Biochemist: The target is a PTS EIIA type-2 domain-containing protein from Lacticaseibacillus: MLATYTNLNAISTNQDYSTASTALHAAGTLLERGGFSNPAYTDAILDNYQHNGAYFVIAPGIALPHARPIGVLKSGISILTLKTPLDFGNTANGPADLIVALAATGNNDHLALLSQLVTTLSDRWRYQQLVAAESAAALYQLLE

The starting binder is a nanobody: EVQLVESGGGLVQAGGSLRLSCVASGIGSNLEMAAWYRQPPGNERDWVATIIPGFINYADSVKGRFTVSRDNAKNTLYLQMNSLEPEDTATYYCWDLLNFIWGQGTLVTVSS

Predicted starting complex, target first:
Amino acid sequence: MLATYTNLNAISTNQDYSTASTALHAAGTLLERGGFSNPAYTDAILDNYQHNGAYFVIAPGIALPHARPIGVLKSGISILTLKTPLDFGNTANGPADLIVALAATGNNDHLALLSQLVTTLSDRWRYQQLVAAESAAALYQLLE
Amino acid sequence: EVQLVESGGGLVQAGGSLRLSCVASGIGSNLEMAAWYRQPPGNERDWVATIIPGFINYADSVKGRFTVSRDNAKNTLYLQMNSLEPEDTATYYCWDLLNFIWGQGTLVTVSS
Repeated sequence: MLATYTNLNAISTNQDYSTASTALHAAGTLLERGGFSNPAYTDAILDNYQHNGAYFVIAPGIALPHARPIGVLKSGISILTLKTPLDFGNTANGPADLIVALAATGNNDHLALLSQLVTTLSDRWRYQQLVAAESAAALYQLLE
Repeated sequence: EVQLVESGGGLVQAGGSLRLSCVASGIGSNLEMAAWYRQPPGNERDWVATIIPGFINYADSVKGRFTVSRDNAKNTLYLQMNSLEPEDTATYYCWDLLNFIWGQGTLVTVSS
């Protein structure tokens, strides 16, 4: 269950950001608050965006930012939902309002975590429930 | 070092087909989580398709015409492109979602 990969400190709901970089910084900071990473990982996520673009917008509404595991302390995710979908520059998938940043300590954990996330989030009903959650606690209960 | 090498590009008439390959090599190489992108001449790199365990997704412009697949034993990603149109002309790149590595690209030219 995804709940085992996150905690209330790593979840923030109904936020607004004016730029993609500030939203990605927030998603990375949530990983730090959750105990999954240190600031070097947040920097790595931002560097990845700057160099590689919006590869992490993998379906409409859904962004999965991640980086090589510099500064990852343990495997887990942060979850950030936005009131207004934000354009990261992926023209095919469009803007995203569900941002799930991934931290993984090794390739096997990375693959397992990403696969479980995509399997869960490809259900449009599940996606809609997550973005509609009004609090971190409500969102966390949806992951159990 | 992880390296990705695409092949299979070339010149083809509209309505034709091509099959692209992307072979990964090196320590830590893994194409279980991968994508195809393309860059039309003078334009940005556009997403084409993503494949990861349990999930395959395509850009609307290629749905029904392109099929992505993977041979895990050969560490190879494929893109079968059917019913090609001149707008499909681009350099095609594979992208390793795990290692954040691009291949060097293979040029596909579709003539009318």

Where is the site?

Structural biologist: It spans the target's helical residues N48, N52 and a stretch from N107 to S122, plus loops bearing Y55, I58, H66 to R68 and N90 to N93. Numbering is sequential along each chain, with no antibody scheme. All structures and binding changes here come from a model's predictions, not from experiments. Each mutant is compared with the template, the best design so far, and substitutions are always in the nanobody.

Biochemist: Take N to L at position 57 in CDR2, with L to G at 97 and L to F at 98 in CDR3.

Structural biologist: The starting nanobody cannot be placed reliably on the target, so the old residues have no known partners. This mutant ranks worse, and its placement is also uncertain.

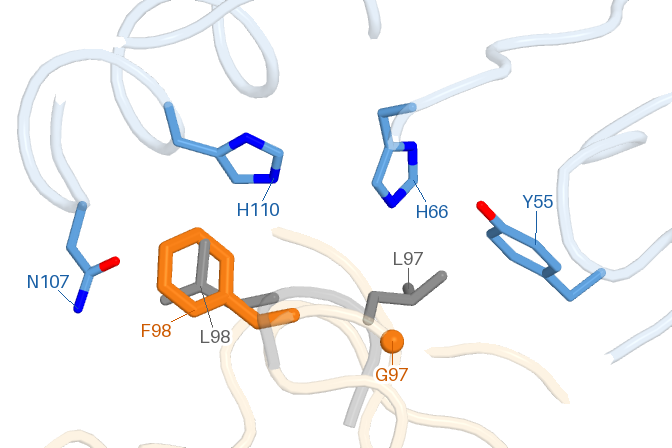
L to F at 98 and L to G at 97 near target Y55, H66 and H110, with old side chains gray, new ones orange and target residues blue. These views use one predicted model apiece and draw its polar contacts as dashes; only those that persist from model to model count as bonds in the text.

Biochemist: What about F to S at position 55, in CDR2, and L to Q at 98?

Structural biologist: The modelled interaction gets weaker. Both substitutions trade hydrophobic surface for polar groups, which may matter, but there is no dependable pose to check.

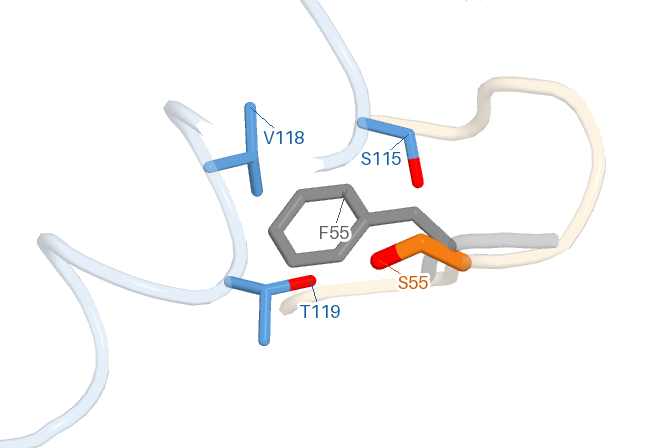
F to S at 55 near target S115, V118 and T119, with the old binder overlaid on the new pose.

Biochemist: In CDR1, G to E at position 28 and M to H at 33?

Structural biologist: That is inferior by the score, with no trustworthy contacts to explain why.

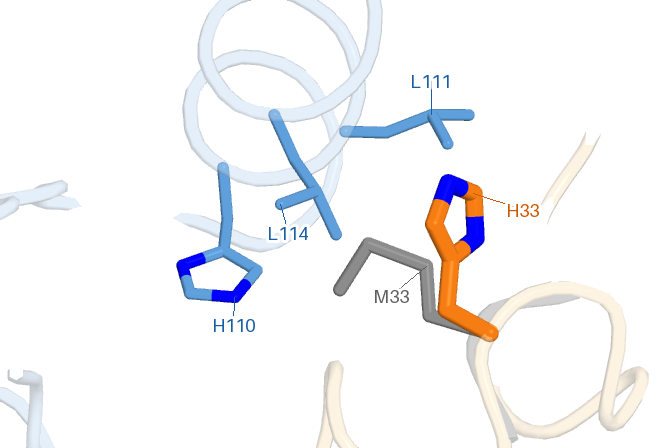
M to H at 33 beside target H110, L111 and L114.

Biochemist: E to N at position 32, I to L at 52 and L to R at 97?

Structural biologist: This touches all three CDRs, removing a negative charge and adding a positive one. It ranks worse and remains unplaced.

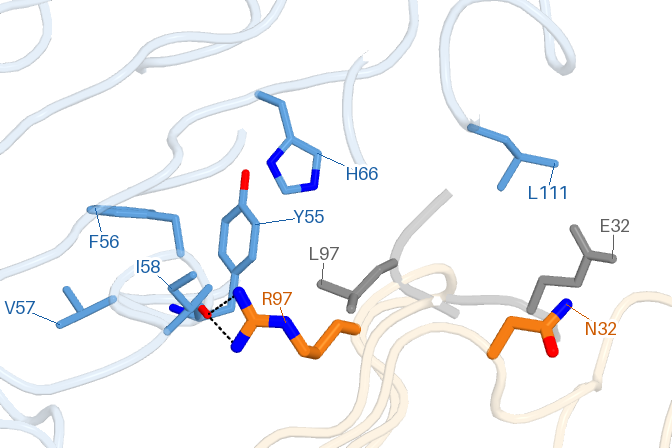
L to R at 97 and E to N at 32, with target Y55, I58, H66 and L111.

Biochemist: M to F at position 33 with I to T at 52?

Structural biologist: One side chain becomes aromatic, the other smaller and polar. The modelled interaction weakens, and the pose stays unresolved.

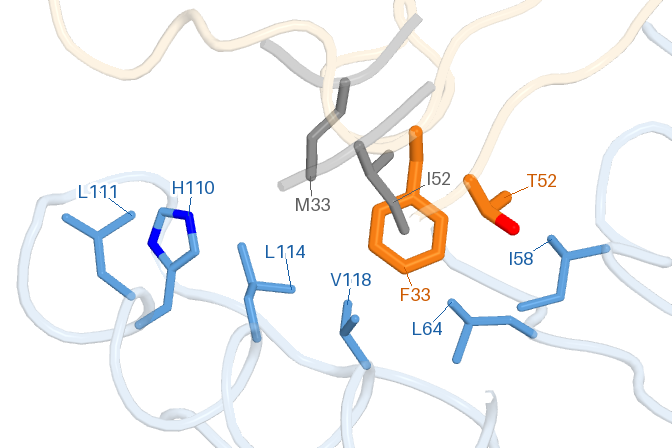
M to F at 33 and I to T at 52 among target I58, L64, L114 and V118.

Biochemist: G to A at position 28 and I to H at 52?

Structural biologist: It ranks below the start, again without a structure reliable enough to interpret.

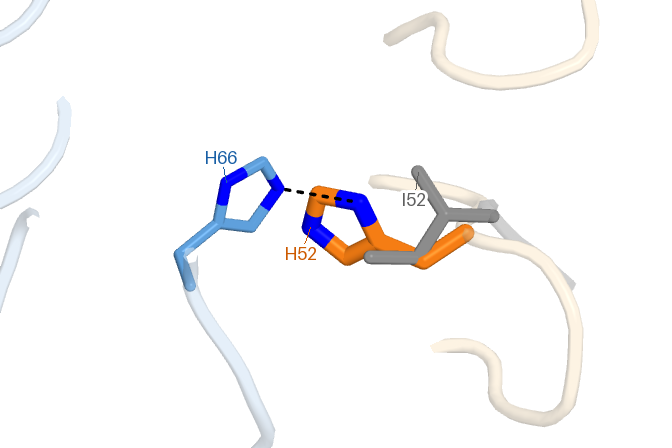
I to H at 52 near target H66, with the old binder superimposed on the new pose.

Biochemist: M to D at position 33 and I to Q at 52?

Structural biologist: Two hydrophobic residues turn polar, and the result is inferior by the score. Any cause would be a guess.

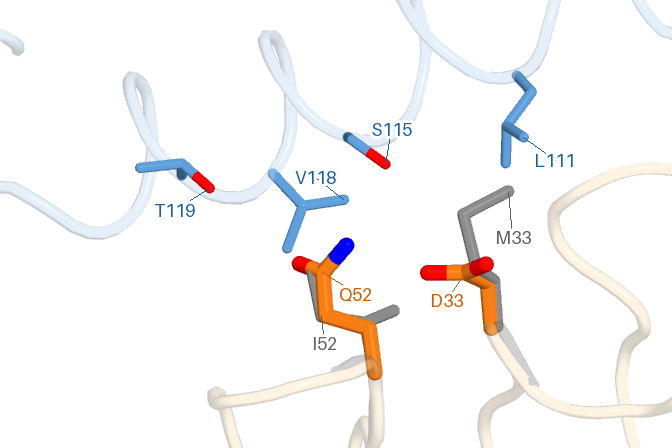
I to Q at 52 and M to D at 33 near target L111, S115 and V118, with the old binder overlaid on the new pose.

Biochemist: G to T at position 28, F to M at 55 and I to G at 101?

Structural biologist: The ranking is about level, and the nanobody still has no settled position.

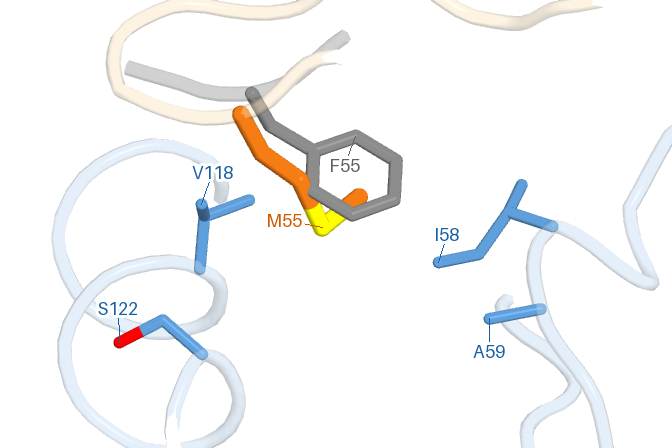
F to M at 55 with target I58, A59, V118 and S122.

Biochemist: G to A at position 28 and F to Q at 100, in CDR3?

Structural biologist: The modelled interaction is essentially unchanged. With neither design reliably docked, that says little about the lost ring. The start remains the template.

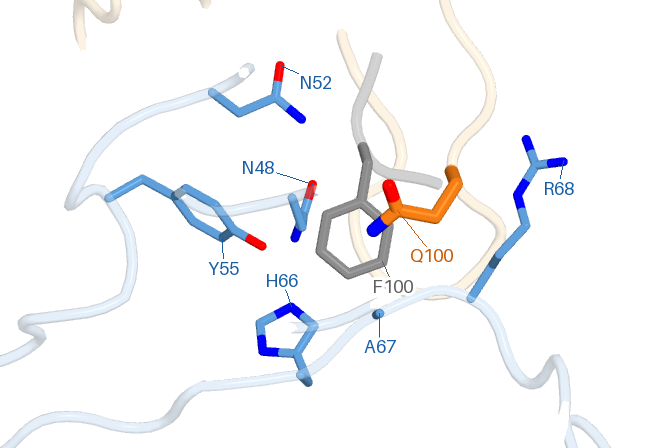
F to Q at 100 near target N48, Y55, H66 and R68.

Biochemist: E to D at position 32 and F to W at 55?

Structural biologist: Neither old residue has assignable contacts. The modelled interaction gets much stronger, and a credible pose appears. Nanobody D32 rests against target L111, while W55 lies among the target's I58, A59, I62, V118, L121 and S122. The larger indole plausibly anchors the nanobody on this mostly hydrophobic patch, though the two substitutions cannot be separated. Both enter the template.

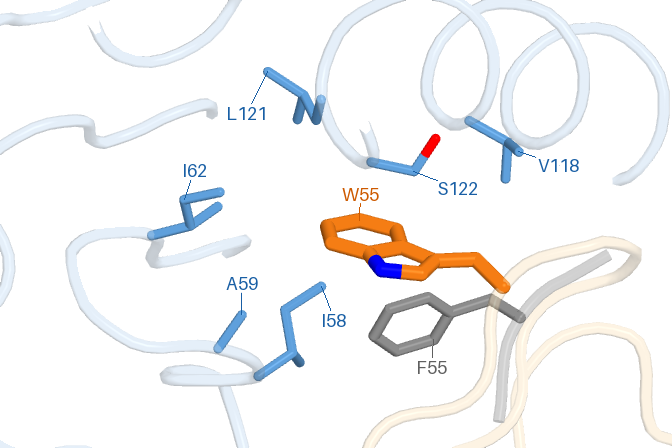
F to W at 55 amid target I58, A59, I62, V118, L121 and S122.

Biochemist: From there, P to N at position 53 and L to F at 97?

Structural biologist: P53 only grazes target V118. L97 leans on target Y55 and hydrogen-bonds through its backbone to target H66. The mutant ranks far worse. F97 keeps both contacts and adds target I58, while N53 brushes target L111 and S115. But the pose shifts: nanobody D32, M33 and W55 lose target L111, H66 and A59 respectively. M33 now meets target L111 and L114, and nanobody W102 hydrogen-bonds to target N52. The rearrangement may cost more than it gains.

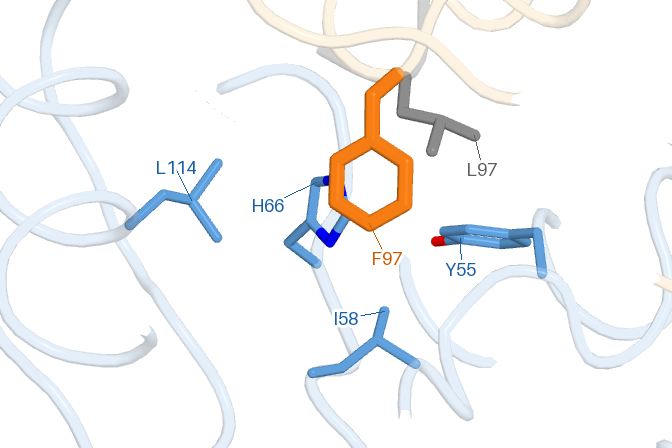
L to F at 97 with target Y55, I58, H66 and L114.

Biochemist: S to R at position 29, D to L at 32 and L to N at 97?

Structural biologist: S29 has no steady partner, D32 touches target L111, and L97 meets target Y55 and H66. This is far inferior by the score. R29 finds no partner either, L32 stays on L111, and N97 keeps its contacts while adding a hydrogen bond to the backbone of Y55. However, nanobody W47 leaves target N93, and W95 leaves target Y55. The new bond may not repay burying an amide where leucine sat.

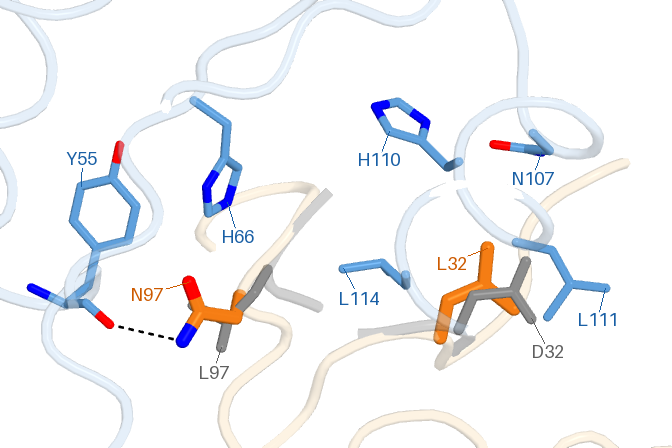
D to L at 32 and L to N at 97, with target Y55, H66 and L111.

Biochemist: P to T at position 53 and F to H at 100?

Structural biologist: P53 skims target V118, while F100 nestles among the target's N48, Y55, H66, A67 and R68. The modelled interaction becomes much weaker. T53 and nanobody M33 reach target L114. H100 hydrogen-bonds to N48 and the backbone of R68 but loses Y55 and H66. Nanobody N99 also loses its backbone bond to R68, and W55 loses target I62. Polar bonds seem a poor exchange for the phenyl ring's fit.

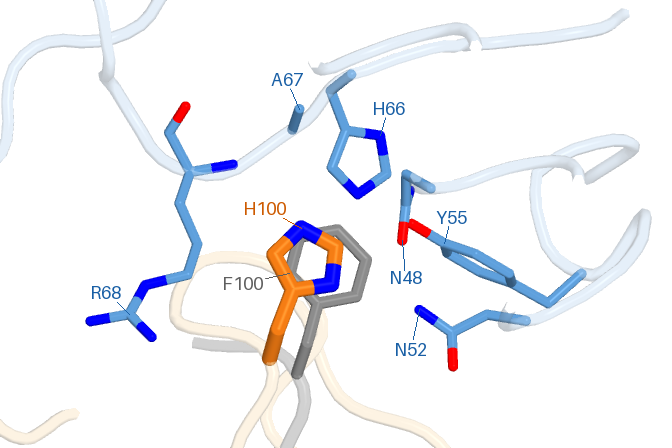
F to H at 100 among target N48, Y55, H66, A67 and R68.

Biochemist: G to A at position 54 and F to L at 100?

Structural biologist: G54 lightly touches target V118, and F100 occupies that same niche. The ranking drops sharply, and the pose becomes unreliable. Leucine may be unable to replace a flat ring there, although the alanine could also contribute.

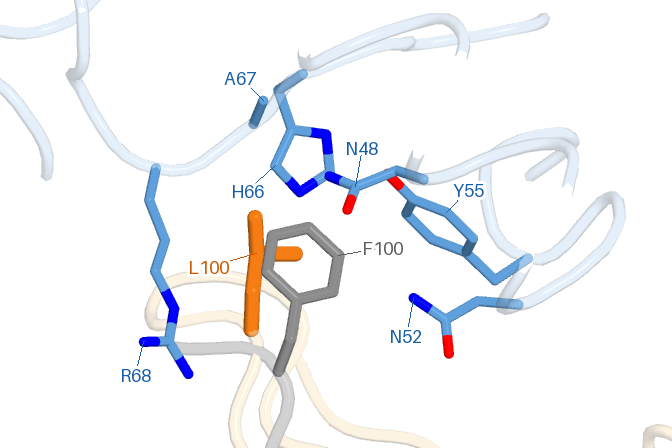
F to L at 100 near target N48, Y55, H66, A67 and R68.

Biochemist: M to L at position 33 and I to Y at 52?

Structural biologist: M33 sits against target H66, and I52 against target L114 and V118. The mutant is far inferior by the score and cannot be placed with confidence. A branched leucine and a bulky tyrosine might crowd the interface.

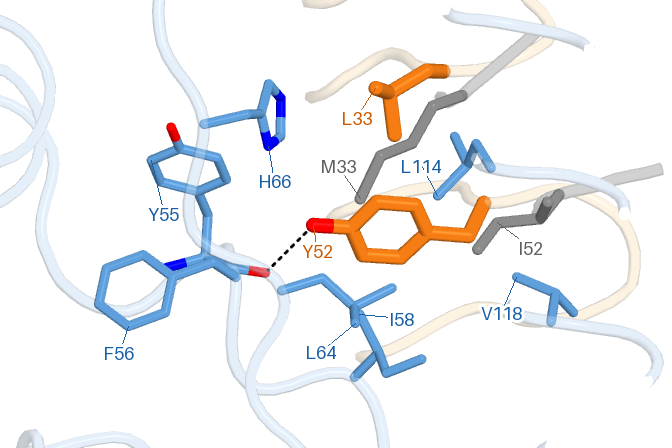
I to Y at 52 and M to L at 33, with target I58, L64, H66, L114 and V118.

Biochemist: P to N at position 53 and G to D at 54?

Structural biologist: Both old residues just brush target V118. The modelled interaction gets stronger. N53 grazes target S115 and V118, and D54 has no steady partner. Nanobody I52 swaps target L114 for I58, while W47 loses target N93 and W55 loses target I62. These contacts do not explain the gain; replacing proline and glycine may let CDR2 take a better shape. Both substitutions join the template.

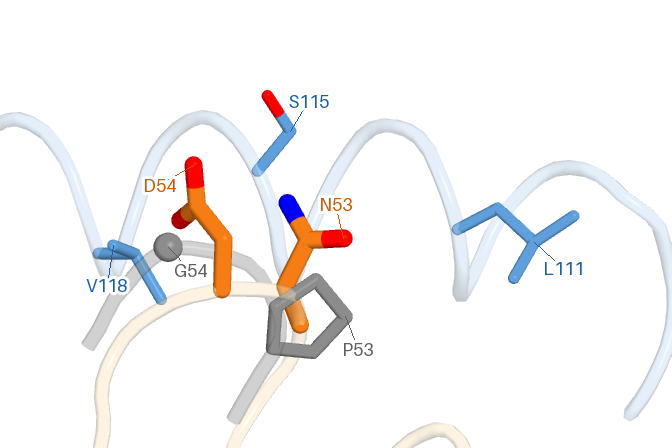
P to N at 53 and G to D at 54 beside target L111, S115 and V118.

Biochemist: I to Y at position 52 and N to Q at 99?

Structural biologist: I52 now contacts target I58 and V118, and the N99 backbone hydrogen-bonds to target R68. This ranks worse. Y52 reaches target I58, L64 and L114, and nanobody M33 gains target L102. But Y52 gives up V118, and Q99 only skims R68. Those losses may outweigh the added packing.

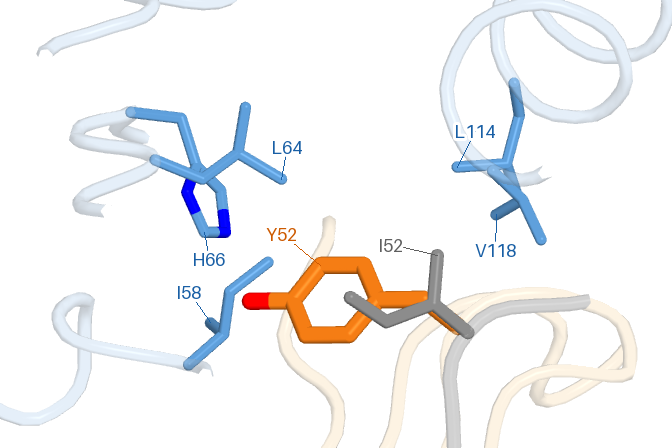
I to Y at 52 among target I58, L64, H66, L114 and V118.

Biochemist: M to A at position 33, L to F at 97 and N to D at 99?

Structural biologist: Here M33 lies against target L64 and H66, L97 meets target Y55 and H66, and N99 bonds to target R68. The mutant is superior by the score, so all three are kept. A33 faintly touches target L111 and L114, F97 adds target I58, and both CDR3 backbone bonds survive. The pose shifts, bringing framework D46 and W47 onto target A92 and N93, while nanobody I52 and W55 leave target I58 and W55 also leaves A59. F97 fared badly alongside M33, so alanine may make room for the ring. D99 could also suit the positive R68, though no salt bridge is predicted.

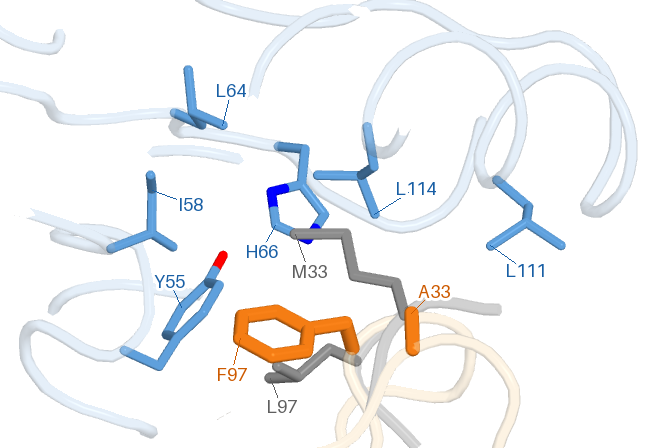
L to F at 97 and M to A at 33, with target Y55, I58, L64, H66, L111 and L114.

Biochemist: Which design is best overall?

Structural biologist: That one, which ranks far better than the start and has a confidently predicted interface: EVQLVESGGGLVQAGGSLRLSCVASGIGSNLDAAAWYRQPPGNERDWVATIINDWINYADSVKGRFTVSRDNAKNTLYLQMNSLEPEDTATYYCWDFLDFIWGQGTLVTVSS

It carries D32, A33, N53, D54, W55, F97 and D99.

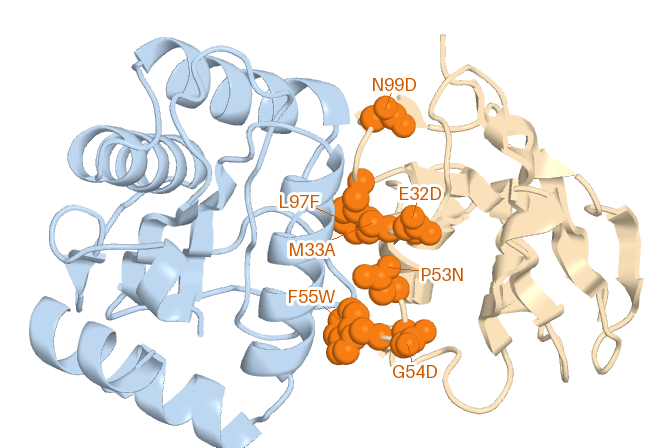
The final complex, target pale blue and binder pale orange, with side chains that differ from the start as orange spheres.

Biochemist: So what does this target want from a binder?

Structural biologist: The predictions favor aromatic side chains on two patches. On the target's helix, nanobody W55 covers V118 and S122 and hydrogen-bonds to the V118 backbone. Beside it, compact hydrophobic I52 meets target L114, S115 and V118, polar N53 hydrogen-bonds to S115, and D32 and L98 rest on target L111.

Around target Y55, the predictions favor nanobody W95, F97 and F100, with a small residue at 33 when 97 is phenylalanine. The backbone at 97 and 99 bonds to target H66 and R68. The framework helps too, with D46 and W47 on the target loop around A92, and W102 bonded to target N52.

They disfavor tyrosine at 52, histidine or leucine at 100, and glycine or polar residues at 97, where an extra hydrogen bond brought no rescue. Every substitution came with others, so these preferences are inferences, and actual binding remains unknown.